# Substitutions in an antibody Fv designed against clostridial YaaL

Target, YaaL from Clostridia: MRKEAIARLLAEISSFLMEEEEGTIKPAEFSLSDEVEKAHRELISAERYFQSVTDPELVDHAIYTMEAARRKYNYLLKKAREQGITHQNS

Starting heavy and light chains, each numbered sequentially: VH: QVQLQESGPGLVAPSQSLSITCTVSGFSLTDYNVNWVRQPPGKGLEWLGMISYEGNKLYNSALKSRLSISKDNSKSQVFLKMNSLHTDDTARYYCAREKDDTLDYWGQGTTVTVSS VL: DIVLTQSPASLSASVGETVTITCRASGNILRYLAWYQQKQGKSPQLLVYYASNLADGVPSRFSGSGSGTQYSLKINSLQPDDFGSYYCQHLDIHFTFGGGTKLEIK

A model of the two together, with the target as the first chain:
């Protein structure tokens, strides 16, 4: 595999795993409901990456990426419910 | 053996308040969240709210101005209060234990009729 | 704002038949979907969690499947005790239920 093809493949992985991260300045206070929403979008992106992976040698990476995103989402959702925090976007 | 049992007033007049008690056994209210769900006659299930094992609360946003949930851990009791009742509040009211993302044990429910 | 749409709203079937009930979510719910059975005059009982896992004591003739926005509950070889209403459910911060499917004996 040529170096240019490998670099292109790594860029595809990054684009599936990354949301637009540069944005407006956020309020100073941590918002658990915002973190739940962010984790939900990250899990959707990881699932899309898994469904889109074409190189069989990246299947394990896609699975582990999706599992890590799932565990983060489950944790944040559990914390929001334990603390009685509602969605801001509902 | 996990059990939940609801006890409520039965018949209530419109504009009055509803109070229902959920008595639990076989688990501690310091370990599990408890949720309230209602079901109008012949209709589906509607989630009302939750009290967490730490005592924090979530409410159905459409009803939150009228709902209050509280508990007494030492008595193994959870309380639902709903103010400003309408005839549309006629339903069977359930309490249920939360496990992960589900409700794994339910009470038998108590029917509340709001009628003049 | 996830909305769960169940279909059909009601279904008639005979003992021994196989039936499938569907639940469609308005957005990707990532397999965070449960199924409940409610027999006439009784409280709901958990059947399936995380789309496809059977709750303890649930017969293997029940099965759940699906991903993304489309989910199904299949009941093989219907028994007399299977008639009643079935609800799908999602948890996001709040619990959300589908409108229900009533399964009646033909």
């Amino acid at each position: 595999m040529r170096k240019e093809a490998i670099a292109r493949l790594l860029a595809e992985i990054s684009s599936f795993l990354m949301e637009e991260e540069e944005g407006t300045i956020k309020p100073a206070e941590f918002s658990l409901s915002d973190e739940v929403e962010k984790a939900h979008r990250e899990l959707i992106s990881a699932e899309r990456y898994f469904q889109s992976v074409t190189d069989p040698e990246l299947v394990d990476h896609a699975i582990y990426t999706m599992e890590a995103a799932r565990r983060k989402y489950n944790y944040l959702l559990k914390k929001a419910r334990e603390q009685g925090i509602t969605h801001q976007n509902s | 053996q996990v059990q939940l049992q609801e006890s409520g007033p039965g018949l209530v007049a419109p504009s009055q308040s509803l109070s229902i008690t959920c008595t639990v056994s076989g688990f501690s209210l310091t370990d599990y969240n408890v949720n309230w769900v209602r079901q109008p006659p012949g209709k589906g299930l509607e989630w009302l709210g939750m009290i967490s094992y730490e005592g924090n609360k979530l409410y159905n946003s459409a009803l939150k101005s009228r709902l209050s949930i509280s508990k007494d851990n030492s008595k193994s009791q959870v309380f639902l209060k709903m103010n400003s009742l309408h005839t549309d509040d006629t339903a069977r009211y359930y309490c249920a234990r939360e496990k992960d993302d589900t409700l794994d044990y339910w009470g038998q429910g108590t029917t509340v009729t709001v009628s003049s | 704002d996830i909305v769960l749409t169940q279909s059909p709203a009601s279904l008639s079937a005979s003992v021994g038949e196989t039936v499938t009930i569907t639940c469609r979510a308005s957005g990707n719910i990532l397999r965070y979907l449960a199924w409940y059975q409610q027999k006439q005059g009784k409280s709901p009982q958990l059947l399936v969690y995380y789309a496809s896992n059977l709750a303890d004591g649930v017969p293997s003739r029940f099965s759940g499947s699906g991903s993304g926005t489309q989910y199904s509950l299949k009941i093989n070889s219907l028994q007399p005790d299977d008639f009643g209403s079935y609800y799908c459910q999602h948890l996001d911060i709040h619990f959300t239920f589908g409108g229900g499917t009533k399964l009646e004996i033909k």

All structures and binding effects described here were computed, not measured, and remain predictions.

## Heavy Thr52, light Asn52 and light Asp91

When threonine was put in place of heavy Ser52, asparagine in place of light Ser52 and aspartate in place of light Leu91, predicted binding worsened. Heavy Ser52 had hydrogen-bonded to the backbone of target Glu82, and light Leu91 had packed against target Arg81; light Ser52 had no steady contact. The mutant gave no reliable pose, leaving the cause unresolved, and the starting sequence remained the working design.

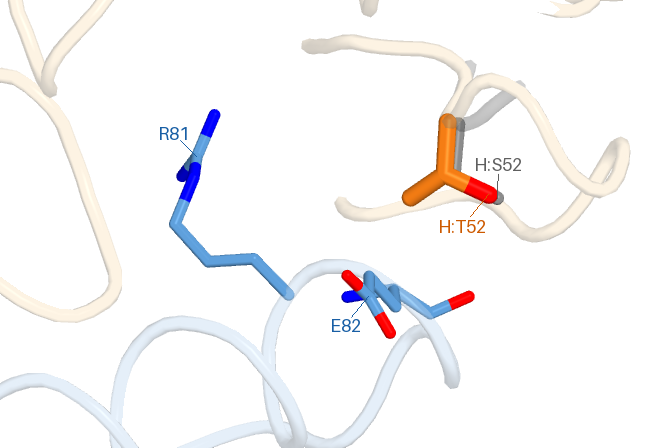
Heavy Ser52 (gray) and its threonine replacement (orange), overlaid on the earlier pose, with target Arg81 and Glu82 (blue). These views use one predicted model apiece and draw its polar contacts as dashes; the description keeps to bonds found in a majority of the models.

## Light Leu94

With leucine in place of light His94, the binder was predicted to hold the target more firmly. Histidine had grazed target Arg81 and Thr86, whereas leucine grazed only Arg81. Neighboring light Ile93 exchanged packing against target His87 for Ala80, so the benefit may have been indirect. This mutant became the working design.

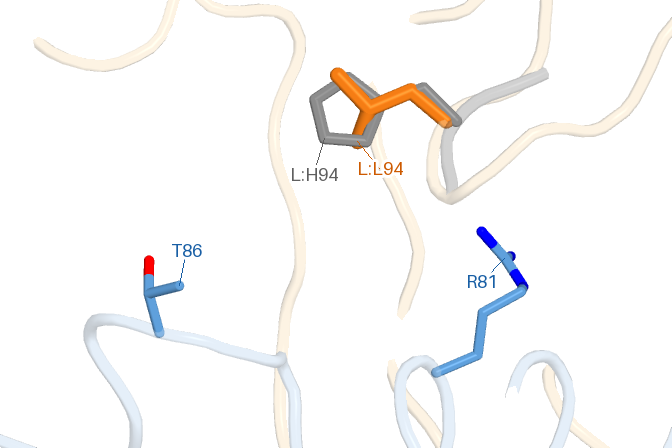
Leucine in place of light His94, with target Arg81 and Thr86.

## Heavy Ile58, light Met30 and light Val95

With isoleucine in place of heavy Leu58, methionine in place of light Leu30 and valine in place of light Phe95, the complex was expected to form far less readily. Leu58 and Phe95 had both packed against target Arg81, and Leu30 against target His40, Leu43 and Ile44. No dependable pose emerged. Reshaping the packing around Arg81 may have been costly, and the mutant was dropped.

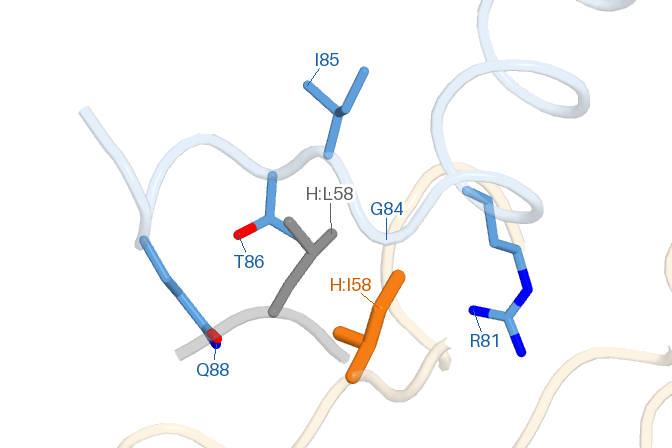
Isoleucine in place of heavy Leu58, with target Arg81, Gly84, Ile85 and Thr86.

## Heavy Gln98

When glutamine was put in place of heavy Glu98, predicted binding fell sharply. Glutamate had formed a salt bridge with target Arg81, and the mutant could not be placed with confidence. Glutamine is similar in size but neutral, which suggested that the charge itself mattered. Glu98 was retained.

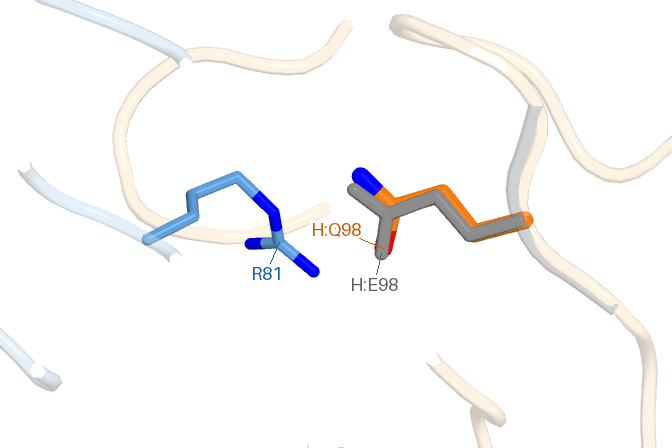
Glutamine in place of heavy Glu98, overlaid on the earlier pose, with target Arg81.

## Heavy Met33, light Val30 and light Arg32

With methionine in place of heavy Asn33, valine in place of light Leu30 and arginine in place of light Tyr32, the modelled binder held the target more firmly. Met33 packed against target Glu82, whereas asparagine had only brushed Arg81. Val30 lost target Ile44 but gained Glu47, Tyr73 and a backbone hydrogen bond to Arg70. Arg32 preserved tyrosine's contacts with target Tyr73 and Asn74, including the Asn74 hydrogen bond, and reached Leu77. All three were carried forward, their separate contributions unknown.

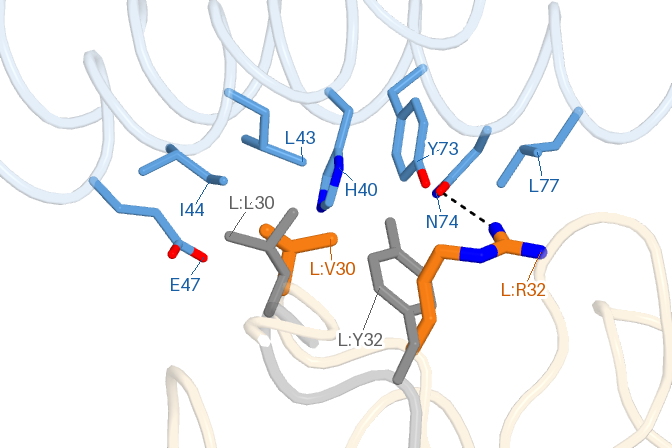
Valine and arginine in place of light Leu30 and Tyr32, with target His40, Leu43, Tyr73 and Asn74.

## Light Val32

With valine in place of light Arg32, the complex was predicted to form much less readily. Short and nonpolar, valine lost the hydrogen bond to target Asn74 and the packing against Leu77, and scarcely reached Tyr73. Heavy Tyr53 also lost its hydrogen bond to target Glu82. Arginine stayed.

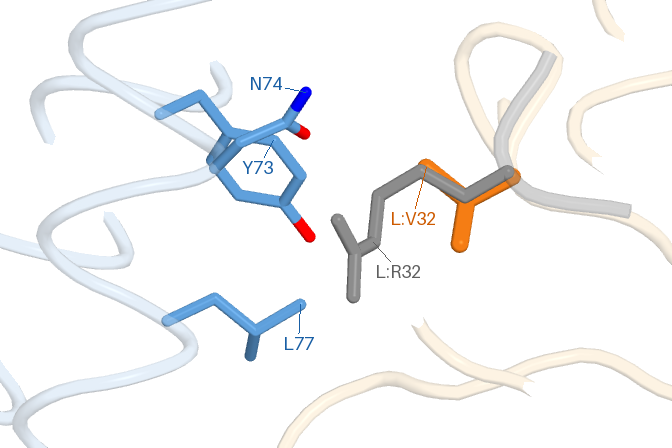
Valine in place of light Arg32, with target Tyr73, Asn74 and Leu77.

## Heavy Asp56, heavy Tyr101 and light Ser32

When aspartate was put in place of heavy Asn56, tyrosine in place of heavy Asp101 and serine in place of light Arg32, predicted binding was about the same. Asp56 lost the hydrogen bond to target Glu82's backbone, and Ser32 lost the one to target Asn74. Tyr101, at a previously idle position, bonded to the Asn74 backbone and packed against target Asn74 and Lys78, perhaps compensating. The working design was unchanged.

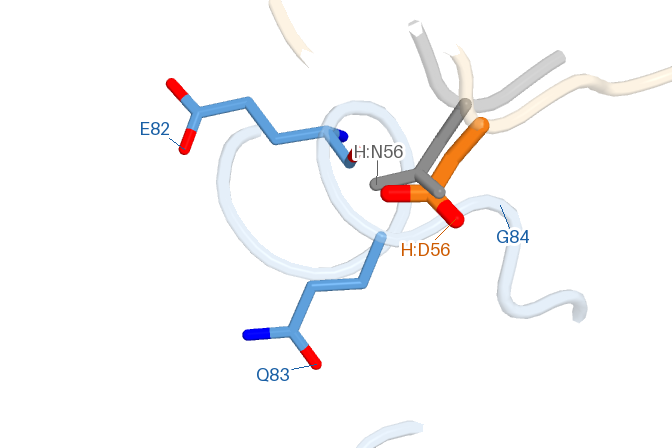
Aspartate in place of heavy Asn56, with target Glu82, Gln83 and Gly84.

## Light Ala30, Asn32 and Leu93

With alanine in place of light Val30, asparagine in place of light Arg32 and leucine in place of light Ile93, the binder was expected to hold the target less firmly. Ala30 kept only its contact with target Leu43, and Asn32 made no hydrogen bond to target Asn74. Leu93 preserved isoleucine's contacts and added target His87, so the smaller side chains were the likelier cause. None was kept.

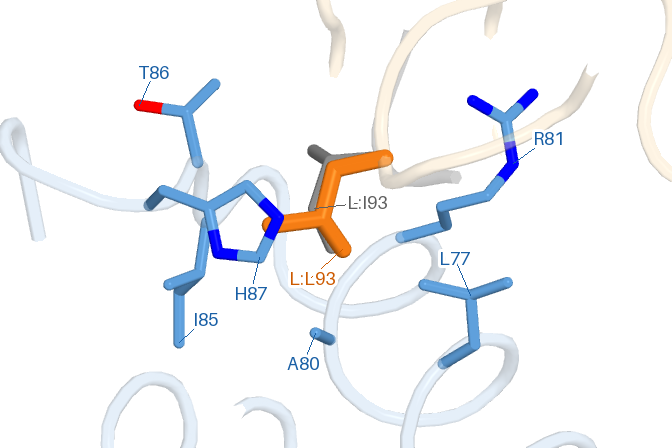
Leucine in place of light Ile93, with target Leu77, Arg81, Thr86 and His87.

## Heavy Lys54

With lysine in place of heavy Glu54, the modelled complex formed about as readily. Neither residue touched the target steadily, which probably explained why reversing the charge mattered little. Glu54 remained.

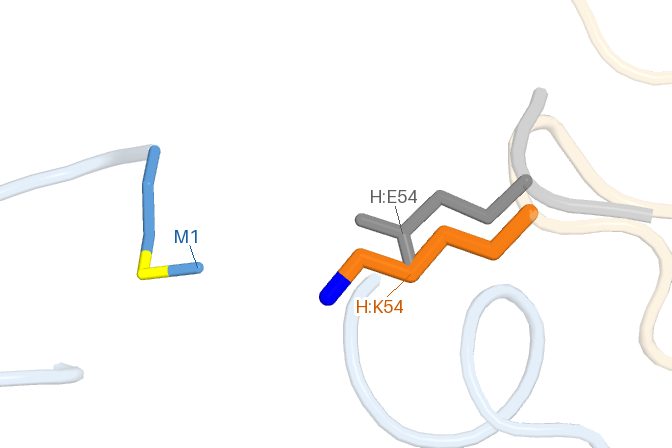
Lysine in place of heavy Glu54, with target Met1.

## Heavy Tyr58, Arg98 and Glu101

When tyrosine was put in place of heavy Leu58, arginine in place of heavy Glu98 and glutamate in place of heavy Asp101, predicted binding was far worse. No reliable pose was found. Arg98 replaced the salt-bridge partner of target Arg81 with a like charge, a plausible cause, though the bulkier Tyr58 may have contributed. The mutant was discarded.

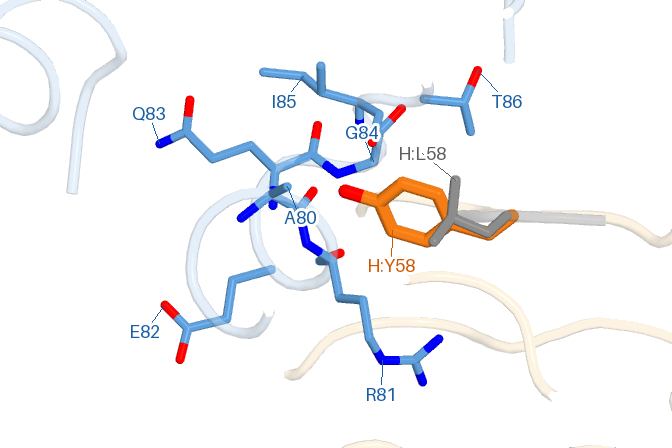
Tyrosine in place of heavy Leu58, overlaid on the earlier pose, with target Ala80 through Thr86.

## Heavy Gln54, Tyr58 and Arg101

With glutamine in place of heavy Glu54, tyrosine in place of heavy Leu58 and arginine in place of heavy Asp101, the binder was predicted to hold the target far less firmly. Its placement was again uncertain. Of the original residues, only Leu58 had steady contacts, with target Arg81 and Gly84. This pointed to a poor fit for tyrosine without excluding an effect of Arg101. The working design stood.

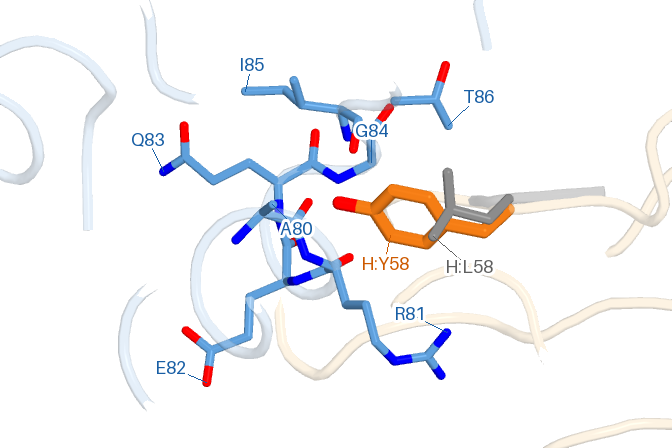
Tyrosine in place of heavy Leu58, laid onto the earlier pose, with target Arg81, Gly84 and neighbors.

## Heavy Ser53, light Leu30 and light Lys31

With serine in place of heavy Tyr53, leucine in place of light Val30 and lysine in place of light Arg31, the complex was expected to form more readily. Ser53 gave up tyrosine's hydrogen bond and packing with target Glu82. Leu30 traded target His40 and Glu47 for the hydrophobic Ile44, while Lys31 kept a positive charge near target Arg70. These contacts did not clearly explain the gain. The mutant became the working design.

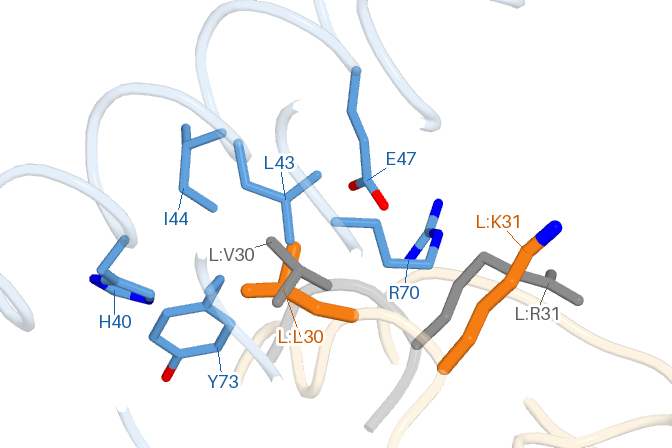
Leucine and lysine in place of light Val30 and Arg31, with target Leu43, Ile44, Arg70 and Tyr73.

## Heavy Lys54, heavy Glu57 and light Asn32

When lysine was put in place of heavy Glu54, glutamate in place of heavy Lys57 and asparagine in place of light Arg32, predicted binding was much worse. Lys54 removed a like charge near target Glu82, and position 57 still only skimmed target Gly84. Asn32 missed target Asn74, and both it and light Leu30 lost packing against target Tyr73. These losses probably dominated, and the mutant was set aside.

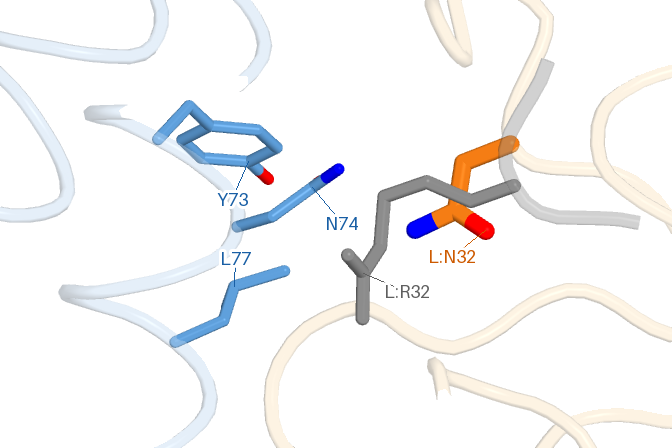
Asparagine in place of light Arg32, with target Tyr73, Asn74 and Leu77.

## Heavy Tyr98, light Tyr30 and light Glu50

With tyrosine in place of both heavy Glu98 and light Leu30, and glutamate in place of light Tyr50, the modelled binder held the target far less firmly. No trustworthy pose resulted. Leu30 had packed against target Leu43, Ile44 and Tyr73, and Tyr50 had grazed target Asn74. Losing the salt bridge to target Arg81 could have sufficed, as the Gln98 mutant suggested. None was adopted.

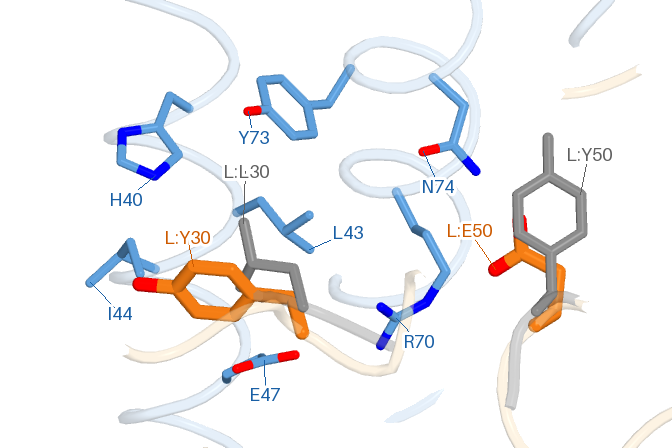
Tyrosine and glutamate in place of light Leu30 and Tyr50, overlaid on the earlier pose, with target Leu43, Ile44, Tyr73 and Asn74.

## Heavy Gly101, light Asn32 and light Asn52

With glycine in place of heavy Asp101 and asparagine in place of both light Arg32 and light Ser52, the complex was predicted to form more readily. Here Asn32 did hydrogen-bond to target Asn74, though it lacked arginine's packing. Neither Gly101 nor Asn52 made steady contact, but heavy Asp100 gained a salt bridge with target Lys78. Glycine may have let the loop adjust, although no mutant tested it alone. All three entered the working design.

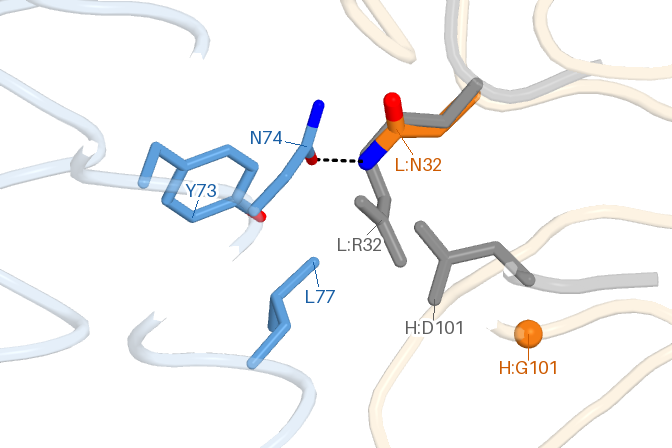
Asparagine in place of light Arg32 and glycine in place of heavy Asp101, with target Tyr73, Asn74 and Leu77.

## Heavy Thr100

When threonine was put in place of heavy Asp100, predicted binding was essentially unchanged. The salt bridge to target Lys78 disappeared with nothing replacing it, suggesting that it contributed little. Asp100 was retained.

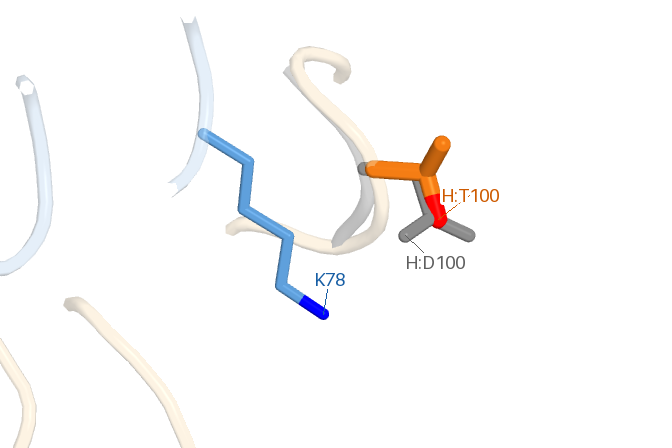
Threonine in place of heavy Asp100, with target Lys78.

## Final design and target preferences

The best design had a confidently modelled interface and was predicted to bind far better than the starting one. It carried heavy Met33, Ser53 and Gly101 and light Lys31, Asn32, Asn52 and Leu94.

Final sequence: VH: QVQLQESGPGLVAPSQSLSITCTVSGFSLTDYMVNWVRQPPGKGLEWLGMISSEGNKLYNSALKSRLSISKDNSKSQVFLKMNSLHTDDTARYYCAREKDGTLDYWGQGTTVTVSS VL: DIVLTQSPASLSASVGETVTITCRASGNILKNLAWYQQKQGKSPQLLVYYANNLADGVPSRFSGSGSGTQYSLKINSLQPDDFGSYYCQHLDILFTFGGGTKLEIK

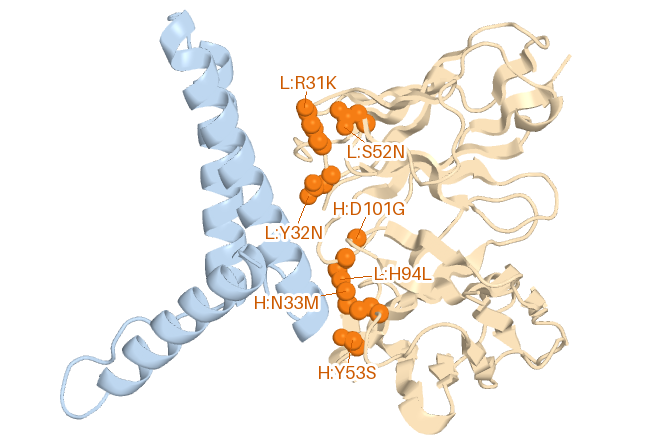
The final complex, with the target pale blue, the binder pale orange and side chains differing from the start as orange spheres.

The predictions favored a binder built around target Arg81, with a negative charge at heavy 98, a hydrogen bond from heavy Asn35, and packing from heavy Met33, Met50 and Leu58 and light Phe95. Small polar residues, heavy Ser52 and Asn56, bonded to the backbone of target Glu82. Leucine or valine at light 30 suited the surface around target Leu43 and Tyr73, and light Ile93 covered target Leu77 and Ala80.

They also favored a hydrogen bond to target Asn74, usually from light 32, where asparagine supplied it in only one of the backgrounds tried. Charge at heavy 54 and 100 mattered little in isolation. The clearest changes to avoid were removing the charge at heavy 98 and placing valine at light 32. Replacing heavy Leu58 also looked unfavorable, though it was never tested alone.